A binder to this HPt domain-containing protein faced a problem of mixed chemistry. The site was largely helical, with aliphatic and aromatic side chains lying among charged ones. Covering nonpolar surface is generally favorable, whereas taking water away from a charge carries a cost unless a polar partner replaces it.

Target sequence: MKDMVDELPGLAKVRTRFLEMLVDRQALIAEHALSAWEGETLQDINGNLEAAKAILHQIAGTAGSLGFSDLGVAARSCESEVIAHLEGPDADLAICPGEIIYHMDLFVKQCEETLNTLA

Starting binder, a nanobody (VHH): QVQLVETGGGLVQPGGSLRLSCAASGFTVDDHFMGWARQVPGKGLEWVSRIMISGLASYQDSVKGRFTISRDNAKSTVYLQMNSLKPEDTAVYYCAKGDGYNRGAPELWGQGTQVTVSS

Folding the sequences together gives this model.
Amino acid sequence: MKDMVDELPGLAKVRTRFLEMLVDRQALIAEHALSAWEGETLQDINGNLEAAKAILHQIAGTAGSLGFSDLGVAARSCESEVIAHLEGPDADLAICPGEIIYHMDLFVKQCEETLNTLA
Amino acid sequence: QVQLVETGGGLVQPGGSLRLSCAASGFTVDDHFMGWARQVPGKGLEWVSRIMISGLASYQDSVKGRFTISRDNAKSTVYLQMNSLKPEDTAVYYCAKGDGYNRGAPELWGQGTQVTVSS
Repeated sequence: MKDMVDELPGLAKVRTRFLEMLVDRQALIAEHALSAWEGETLQDINGNLEAAKAILHQIAGTAGSLGFSDLGVAARSCESEVIAHLEGPDADLAICPGEIIYHMDLFVKQCEETLNTLA
Repeated sequence: QVQLVETGGGLVQPGGSLRLSCAASGFTVDDHFMGWARQVPGKGLEWVSRIMISGLASYQDSVKGRFTISRDNAKSTVYLQMNSLKPEDTAVYYCAKGDGYNRGAPELWGQGTQVTVSS
């Protein structure tokens, strides 16, 4: 916990914007996870994993400085798993590991919990 | 001692409804990809519906809007609500646990429950 003060003028606006974007970002991650899981071609599976990875990267890069450190760590962990698969030995197979989808689903749940706590 | 037990099948007229139940033991259903598969006479086993760990559901196109998958994690139970049943829905229905990949056969399934839709 780096900063206990949330009333800095610019920080409050940026935090609010982050949470507004998180509503859409968590829904997109869930959609990409489902599409990768249901995918039949390498392009469909890996394309959706790449799209989810990009969103996870954005969250991981910003969440911690806005007071959402646990969310940022979770996003980076999930991003790292996607990278490991896409750079790993199975990347050329048209398969989607359920463990990655499981961790994306857990991350989406954590986003929902974060949003509900502040609602 | 991992087990899945399906109940709730039966004979129903076209347009009718049934609710299938799947009691799971030996594992936690909310930690896994769960679903319902069916075997239509003369055909192979096909996924009908799956529920992701986050609770997001997917459905075969032929049942969308008519079938609803759900779960009660406290009771270790997965449900399939089947509405507007058609003769084409006649099959043995299996509760199933996925094998960790999107294109694999179910890792575990029960004995199945017969659903017959006939006038």

The structures and binding changes described here were predicted by computation, and none was observed experimentally. Each variant was built on the current lead, initially the starting binder, and compared with it. Numbering is sequential along each chain and follows no antibody scheme.

## Variant 1: Gly98→Phe

Under Gly98→Phe, the interface was predicted to become much stronger. Glycine at this CDR3 position had made no stable contact, whereas phenylalanine lay against the target's Trp37, plausibly burying exposed aromatic surface. Among other adjustments, binder Arg50 gained a salt bridge to target Glu38. This variant became the current lead.

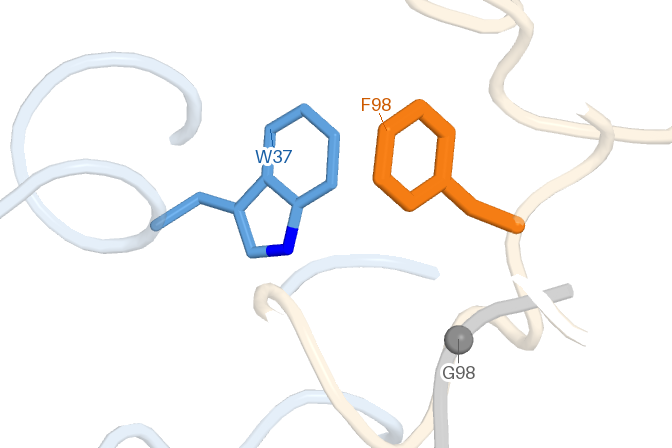
Gly98→Phe is shown beside target Trp37, with the old side chain gray, the new one orange and target residues blue. The close-ups each come from a single predicted structure, whose polar contacts are dashed; the discussion ignores those that don't recur across predictions.

## Variant 2: Ser58→Tyr

Ser58→Tyr fell far short of the current lead in predicted binding. The CDR2 serine had touched target Leu34 and hydrogen-bonded to Glu38, while tyrosine merely rested against Glu38. Its ring was probably too large to position a hydroxyl as serine had.

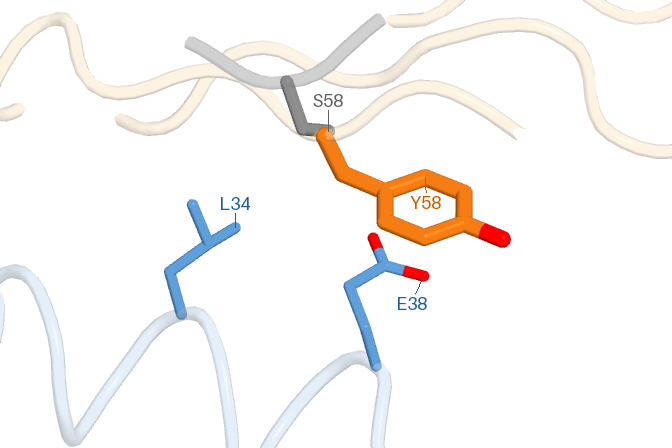
Ser58→Tyr is shown with target Leu34 and Glu38.

## Variant 3: Leu56→Met

With Leu56→Met, modelled binding improved over the current lead. Both side chains reached from CDR2 to target Ala30, Glu31 and Leu34, so the contacts alone did not explain the gain. Flexible methionine may have fitted the helix more comfortably, and it was carried forward.

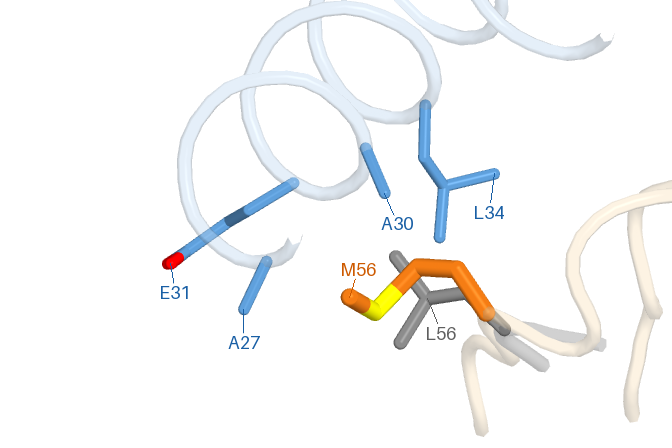
Leu56→Met is shown with target Ala27, Ala30, Glu31 and Leu34.

## Variant 4: Met52→Phe

With the current lead as the baseline, Met52→Phe left predicted affinity about level. This CDR2 position kept target Leu34 and Asp105 but exchanged Ala30 and Ala33 for Trp37. Binder Tyr101 gained a hydrogen bond to target Asp105, while binder Arg50 lost its salt bridge. Gains and losses apparently cancelled, and methionine stayed.

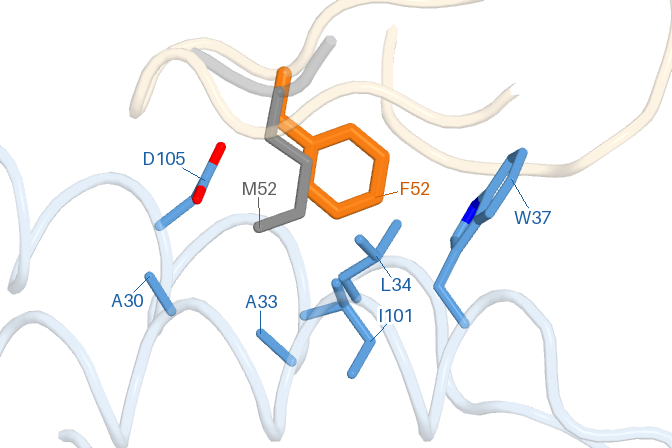
Met52→Phe is shown with target Ala30, Ala33, Leu34, Trp37 and Asp105.

## Variant 5: Asn102→Tyr

Introducing Asn102→Tyr into the binder left its computed affinity essentially unchanged. Either CDR3 residue only grazed target Trp37, so the added ring presumably had little to bury. Asparagine was retained.

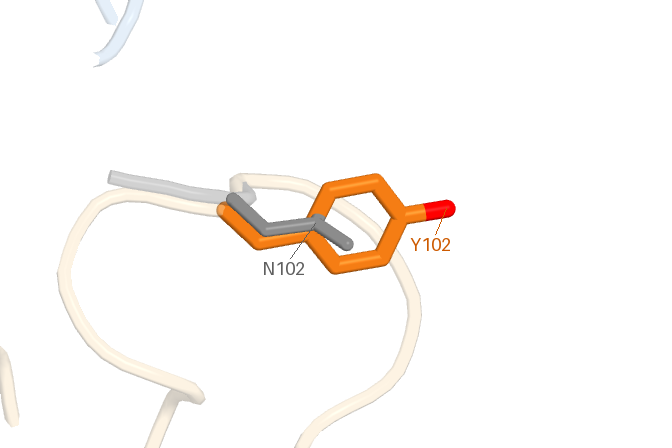
Asn102→Tyr is shown with no target residue near enough to draw.

## Variant 6: Phe33→Tyr

The Phe33→Tyr variant looked like a step backward in the predictions. The CDR1 ring still met target Trp37 and Asp105 and gained a hydrogen bond to the latter, but it lost Tyr102. Binder Met52 also lost target Ala30, Ala33 and Asp105. The new interactions, including a salt bridge from binder Asp31 to target Lys109, apparently did not repay the disturbed packing.

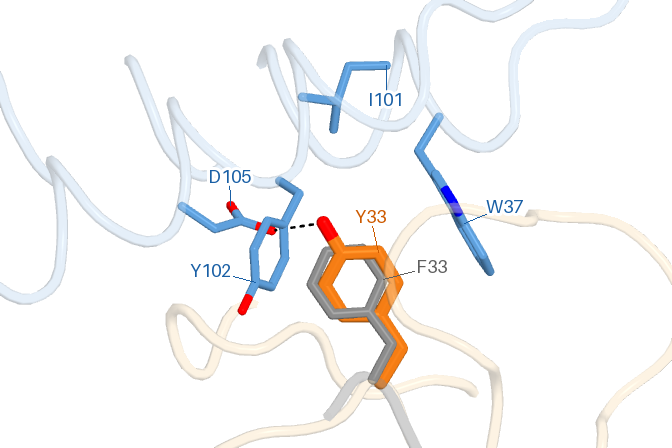
Phe33→Tyr is shown with target Trp37, Ile101, Tyr102 and Asp105.

## Variant 7: Asp30→Gly

Under Asp30→Gly, the modelled interface became neither noticeably stronger nor weaker. The CDR1 aspartate had only brushed target Lys109, and glycine made no lasting contact, suggesting that this peripheral charge contributed little. The current lead stood.

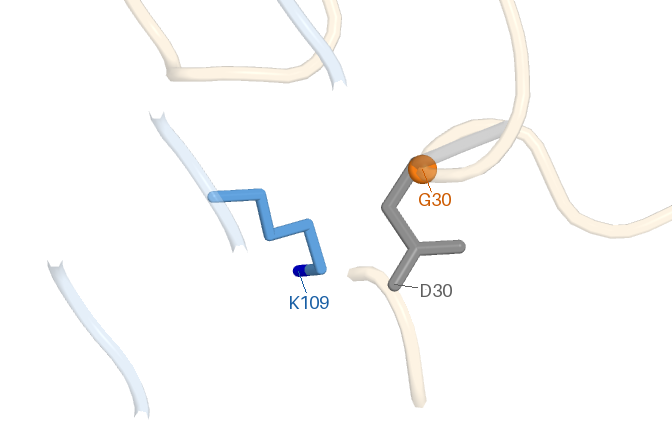
Asp30→Gly is shown with target Lys109.

## Variant 8: Phe98→Ile

Phe98→Ile underperformed the current lead in predicted binding. Isoleucine still reached target Trp37, but contacts were lost elsewhere, including binder Phe33 with target Asp105 and binder Arg103 with target Cys96. A branched aliphatic group seemed to support this region less well than a flat ring.

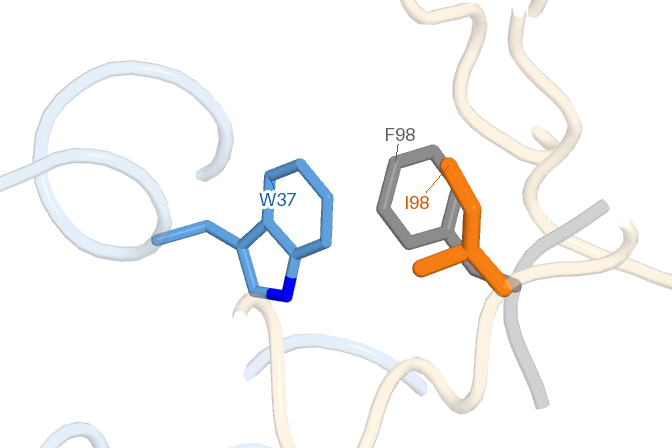
Phe98→Ile is shown with target Trp37.

## Variant 9: Ser58→Asn

With Ser58→Asn, computed binding deteriorated sharply. Asparagine preserved both the contact with target Leu34 and a hydrogen bond to Glu38, although binder Met52 lost target Ala30. These modest changes did not explain so large a drop; perhaps the bigger amide crowded the site.

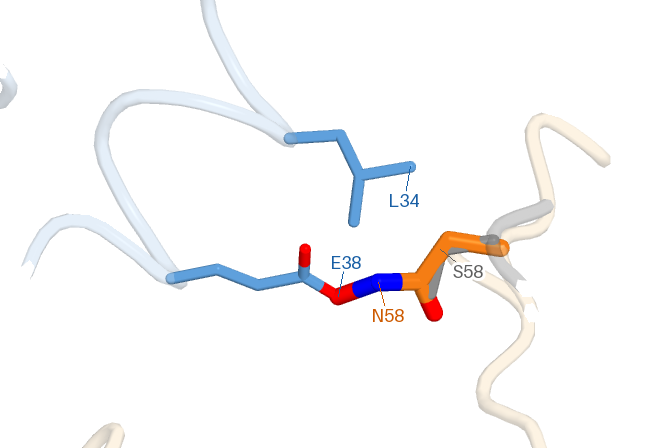
Ser58→Asn is shown with target Leu34 and Glu38.

## Variant 10: Ser58→Val

Relative to the current lead, Ser58→Val greatly lowered predicted affinity. Valine touched target Leu34 but could not hydrogen-bond to Glu38, and binder Met52 lost target Ala30 and Ala33. Together with tyrosine and asparagine, this suggested that the position needed both small size and a hydrogen-bond donor.

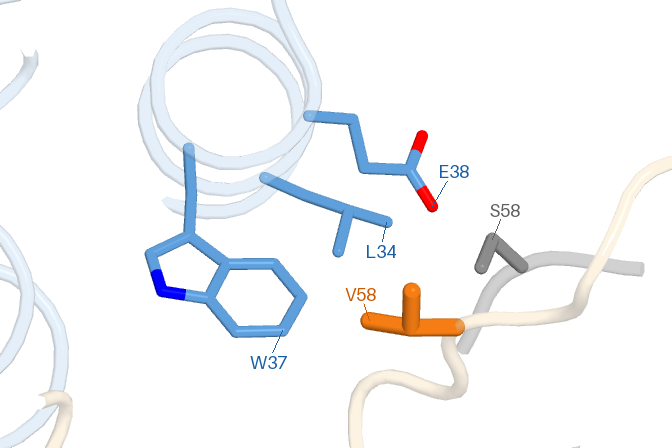
Ser58→Val is shown with target Leu34, Trp37 and Glu38.

## Variant 11: Arg50→Asn

Introducing Arg50→Asn into the binder cut its expected affinity steeply. The CDR2 arginine had lain against target Trp37 and formed a salt bridge with Glu38. Short, neutral asparagine lost the bridge and scarcely reached Trp37, and binder Phe98 also lost that tryptophan. Both length and charge probably mattered.

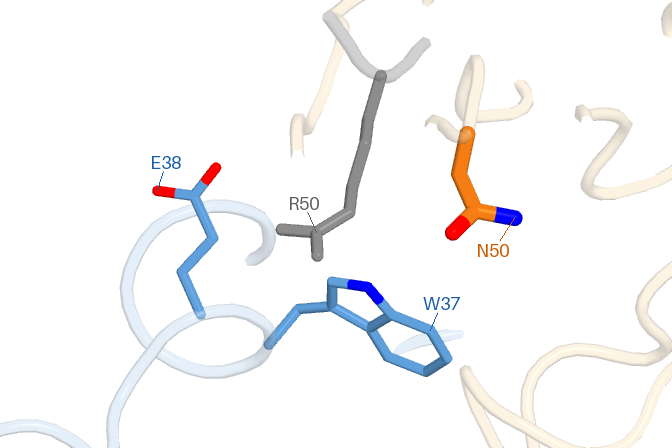
Arg50→Asn is shown with target Trp37 and Glu38.

## Variant 12: Met56→Ile

The Met56→Ile variant looked like a wash in the predictions. Isoleucine covered the same target residues, Ala30, Glu31 and Leu34, so methionine's flexibility was apparently not essential. Why leucine had fared worse remained unclear, and methionine stayed.

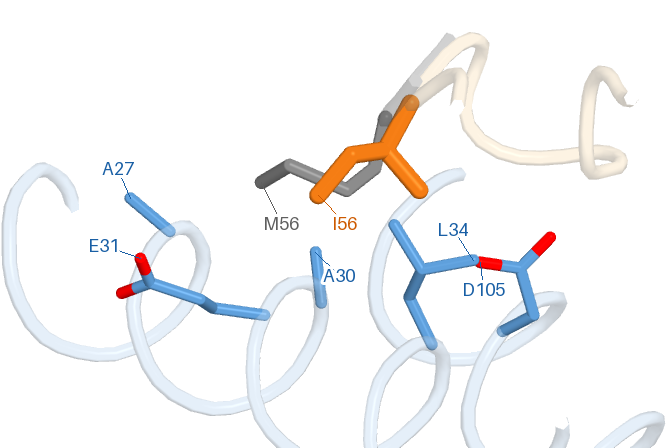
Met56→Ile is shown with target Ala30, Glu31 and Leu34.

## Variant 13: Ile53→Arg

Under Ile53→Arg, the interface was predicted to become much weaker. The CDR2 isoleucine had nestled against target Tyr102 and Leu106, with its backbone hydrogen-bonded to Asp105. The variant could not be placed reliably, so its contacts were unknown, but a long, charged side chain probably suited this nonpolar patch poorly.

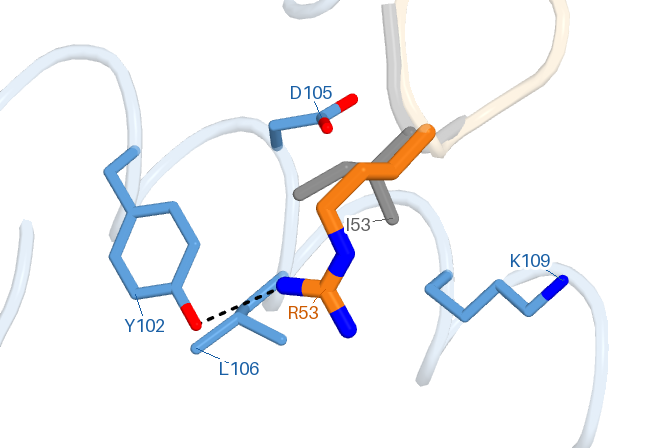
Ile53→Arg is shown with target Tyr102, Asp105, Leu106 and Lys109.

## Variant 14: Ser58→Tyr

Ser58→Tyr, now in a binder carrying Met56, trailed the current lead by a wide margin in predicted binding. Serine had engaged target Leu34 and Glu38, while tyrosine this time gave no dependable binding arrangement. Excess bulk was again a plausible cause.

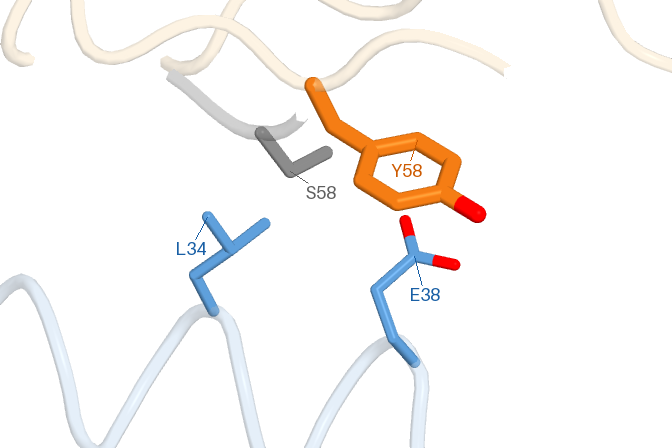
Ser58→Tyr is shown with target Leu34 and Glu38.

## Variant 15: Arg103→Ile

With Arg103→Ile, modelled binding improved. The CDR3 arginine had touched target Trp37 and Cys96 and hydrogen-bonded to the backbone of Trp37 and Gly39. Isoleucine kept that packing, extended it to target Gly98 and Ile101, and bonded to Trp37 through its own backbone. Binder Met52 and Ile53 also gained target Trp37 and Lys109, respectively. Broader packing seemed to outweigh the lost side-chain hydrogen bonds, and this variant became the current lead.

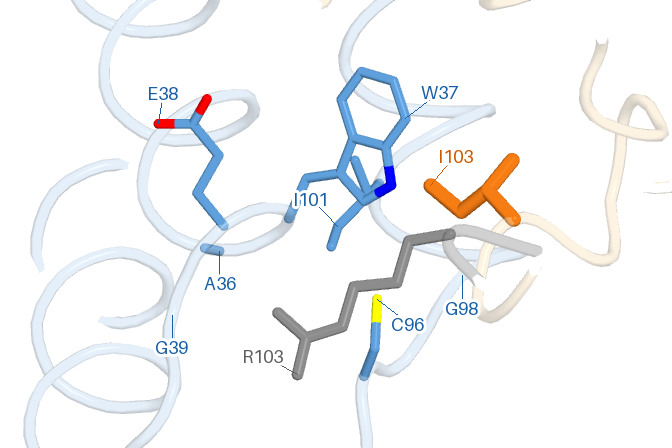
Arg103→Ile is shown with target Trp37, Gly39, Cys96, Gly98 and Ile101.

## Variant 16: Tyr101→Phe

Against the current lead, Tyr101→Phe kept predicted affinity near baseline. This CDR3 ring stayed against target Glu99 and gained target Tyr102, while a hydrogen bond between its backbone and that of Glu99 disappeared. The hydroxyl seemed dispensable, but the substitution was not adopted.

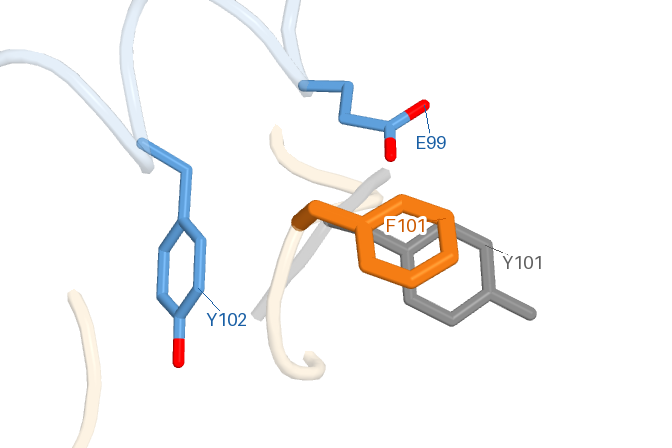
Tyr101→Phe is shown with target Glu99 and Tyr102.

## Variant 17: Phe98→Arg

Introducing Phe98→Arg into the binder lowered its computed affinity drastically. Phenylalanine had rested on target Trp37, and no trustworthy complex emerged with arginine. Although arginine can stack on tryptophan, burying its charge here may have cost too much.

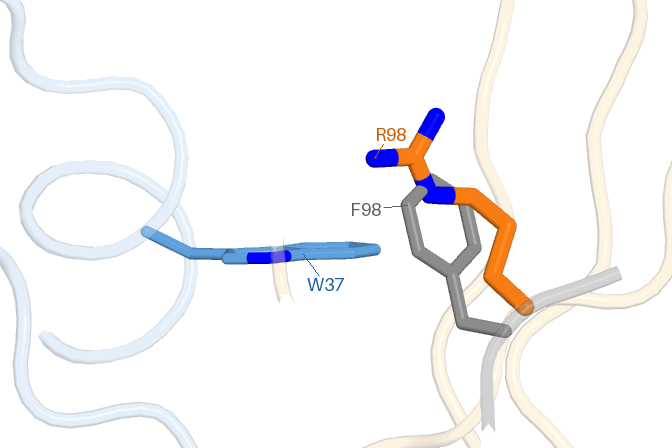
Phe98→Arg is shown with target Trp37.

## Variant 18: Phe33→Val

The Phe33→Val variant looked like a setback for predicted binding. Phenylalanine had spanned target Trp37, Ile101, Tyr102 and Asp105, whereas valine reached only Trp37. Binder Ser54 also lost its backbone hydrogen bond to target Asp105. Alongside the tyrosine result, this suggested a preference for a full ring without a hydroxyl.

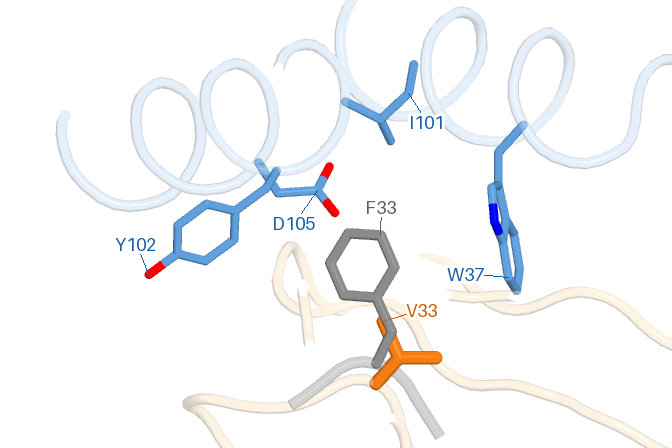
Phe33→Val is shown with target Trp37, Ile101, Tyr102 and Asp105.

## What the target wanted from a binder

The best design carried Gly98→Phe/Leu56→Met/Arg103→Ile. It was predicted to bind far better than the start, with a confidently modelled interface.

Final sequence: QVQLVETGGGLVQPGGSLRLSCAASGFTVDDHFMGWARQVPGKGLEWVSRIMISGMASYQDSVKGRFTISRDNAKSTVYLQMNSLKPEDTAVYYCAKFDGYNIGAPELWGQGTQVTVSS

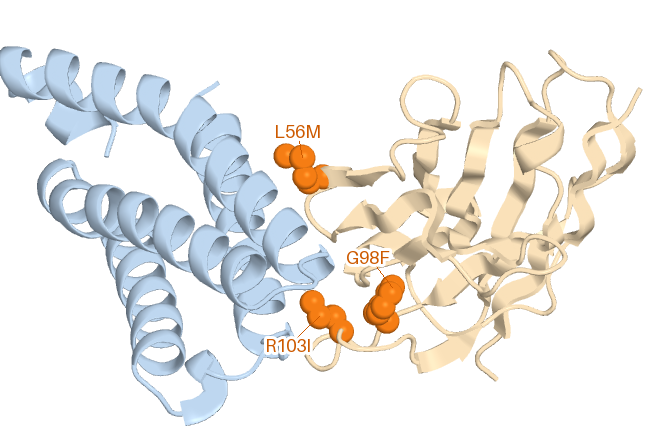
The final complex is shown with the target pale blue, the binder pale orange and side chains that differ from the start as orange spheres.

The predictions favored hydrophobic packing around target Trp37. On the binder, this meant phenylalanine at 98, another at 33 reaching across to target Tyr102, and isoleucine at 103. In CDR2, binder Met52 and either methionine or isoleucine at 56 covered the helix around target Leu34, while binder Ile53 met target Tyr102 and Leu106.

They also favored well-fitted polar partners for the target's acids. Binder Arg50 and the small Ser58 served target Glu38, and the backbones of binder Ile53 and Ser54, with the latter's hydroxyl, served target Asp105.

The changes to avoid in the binder, by these predictions, were larger residues at 58, loss of the long cation at 50, arginine at 53 or 98, smaller aliphatic groups at 33 or 98, and tyrosine at 33. The substitutions tried at binder positions 30, 52, 101 and 102 made little predicted difference.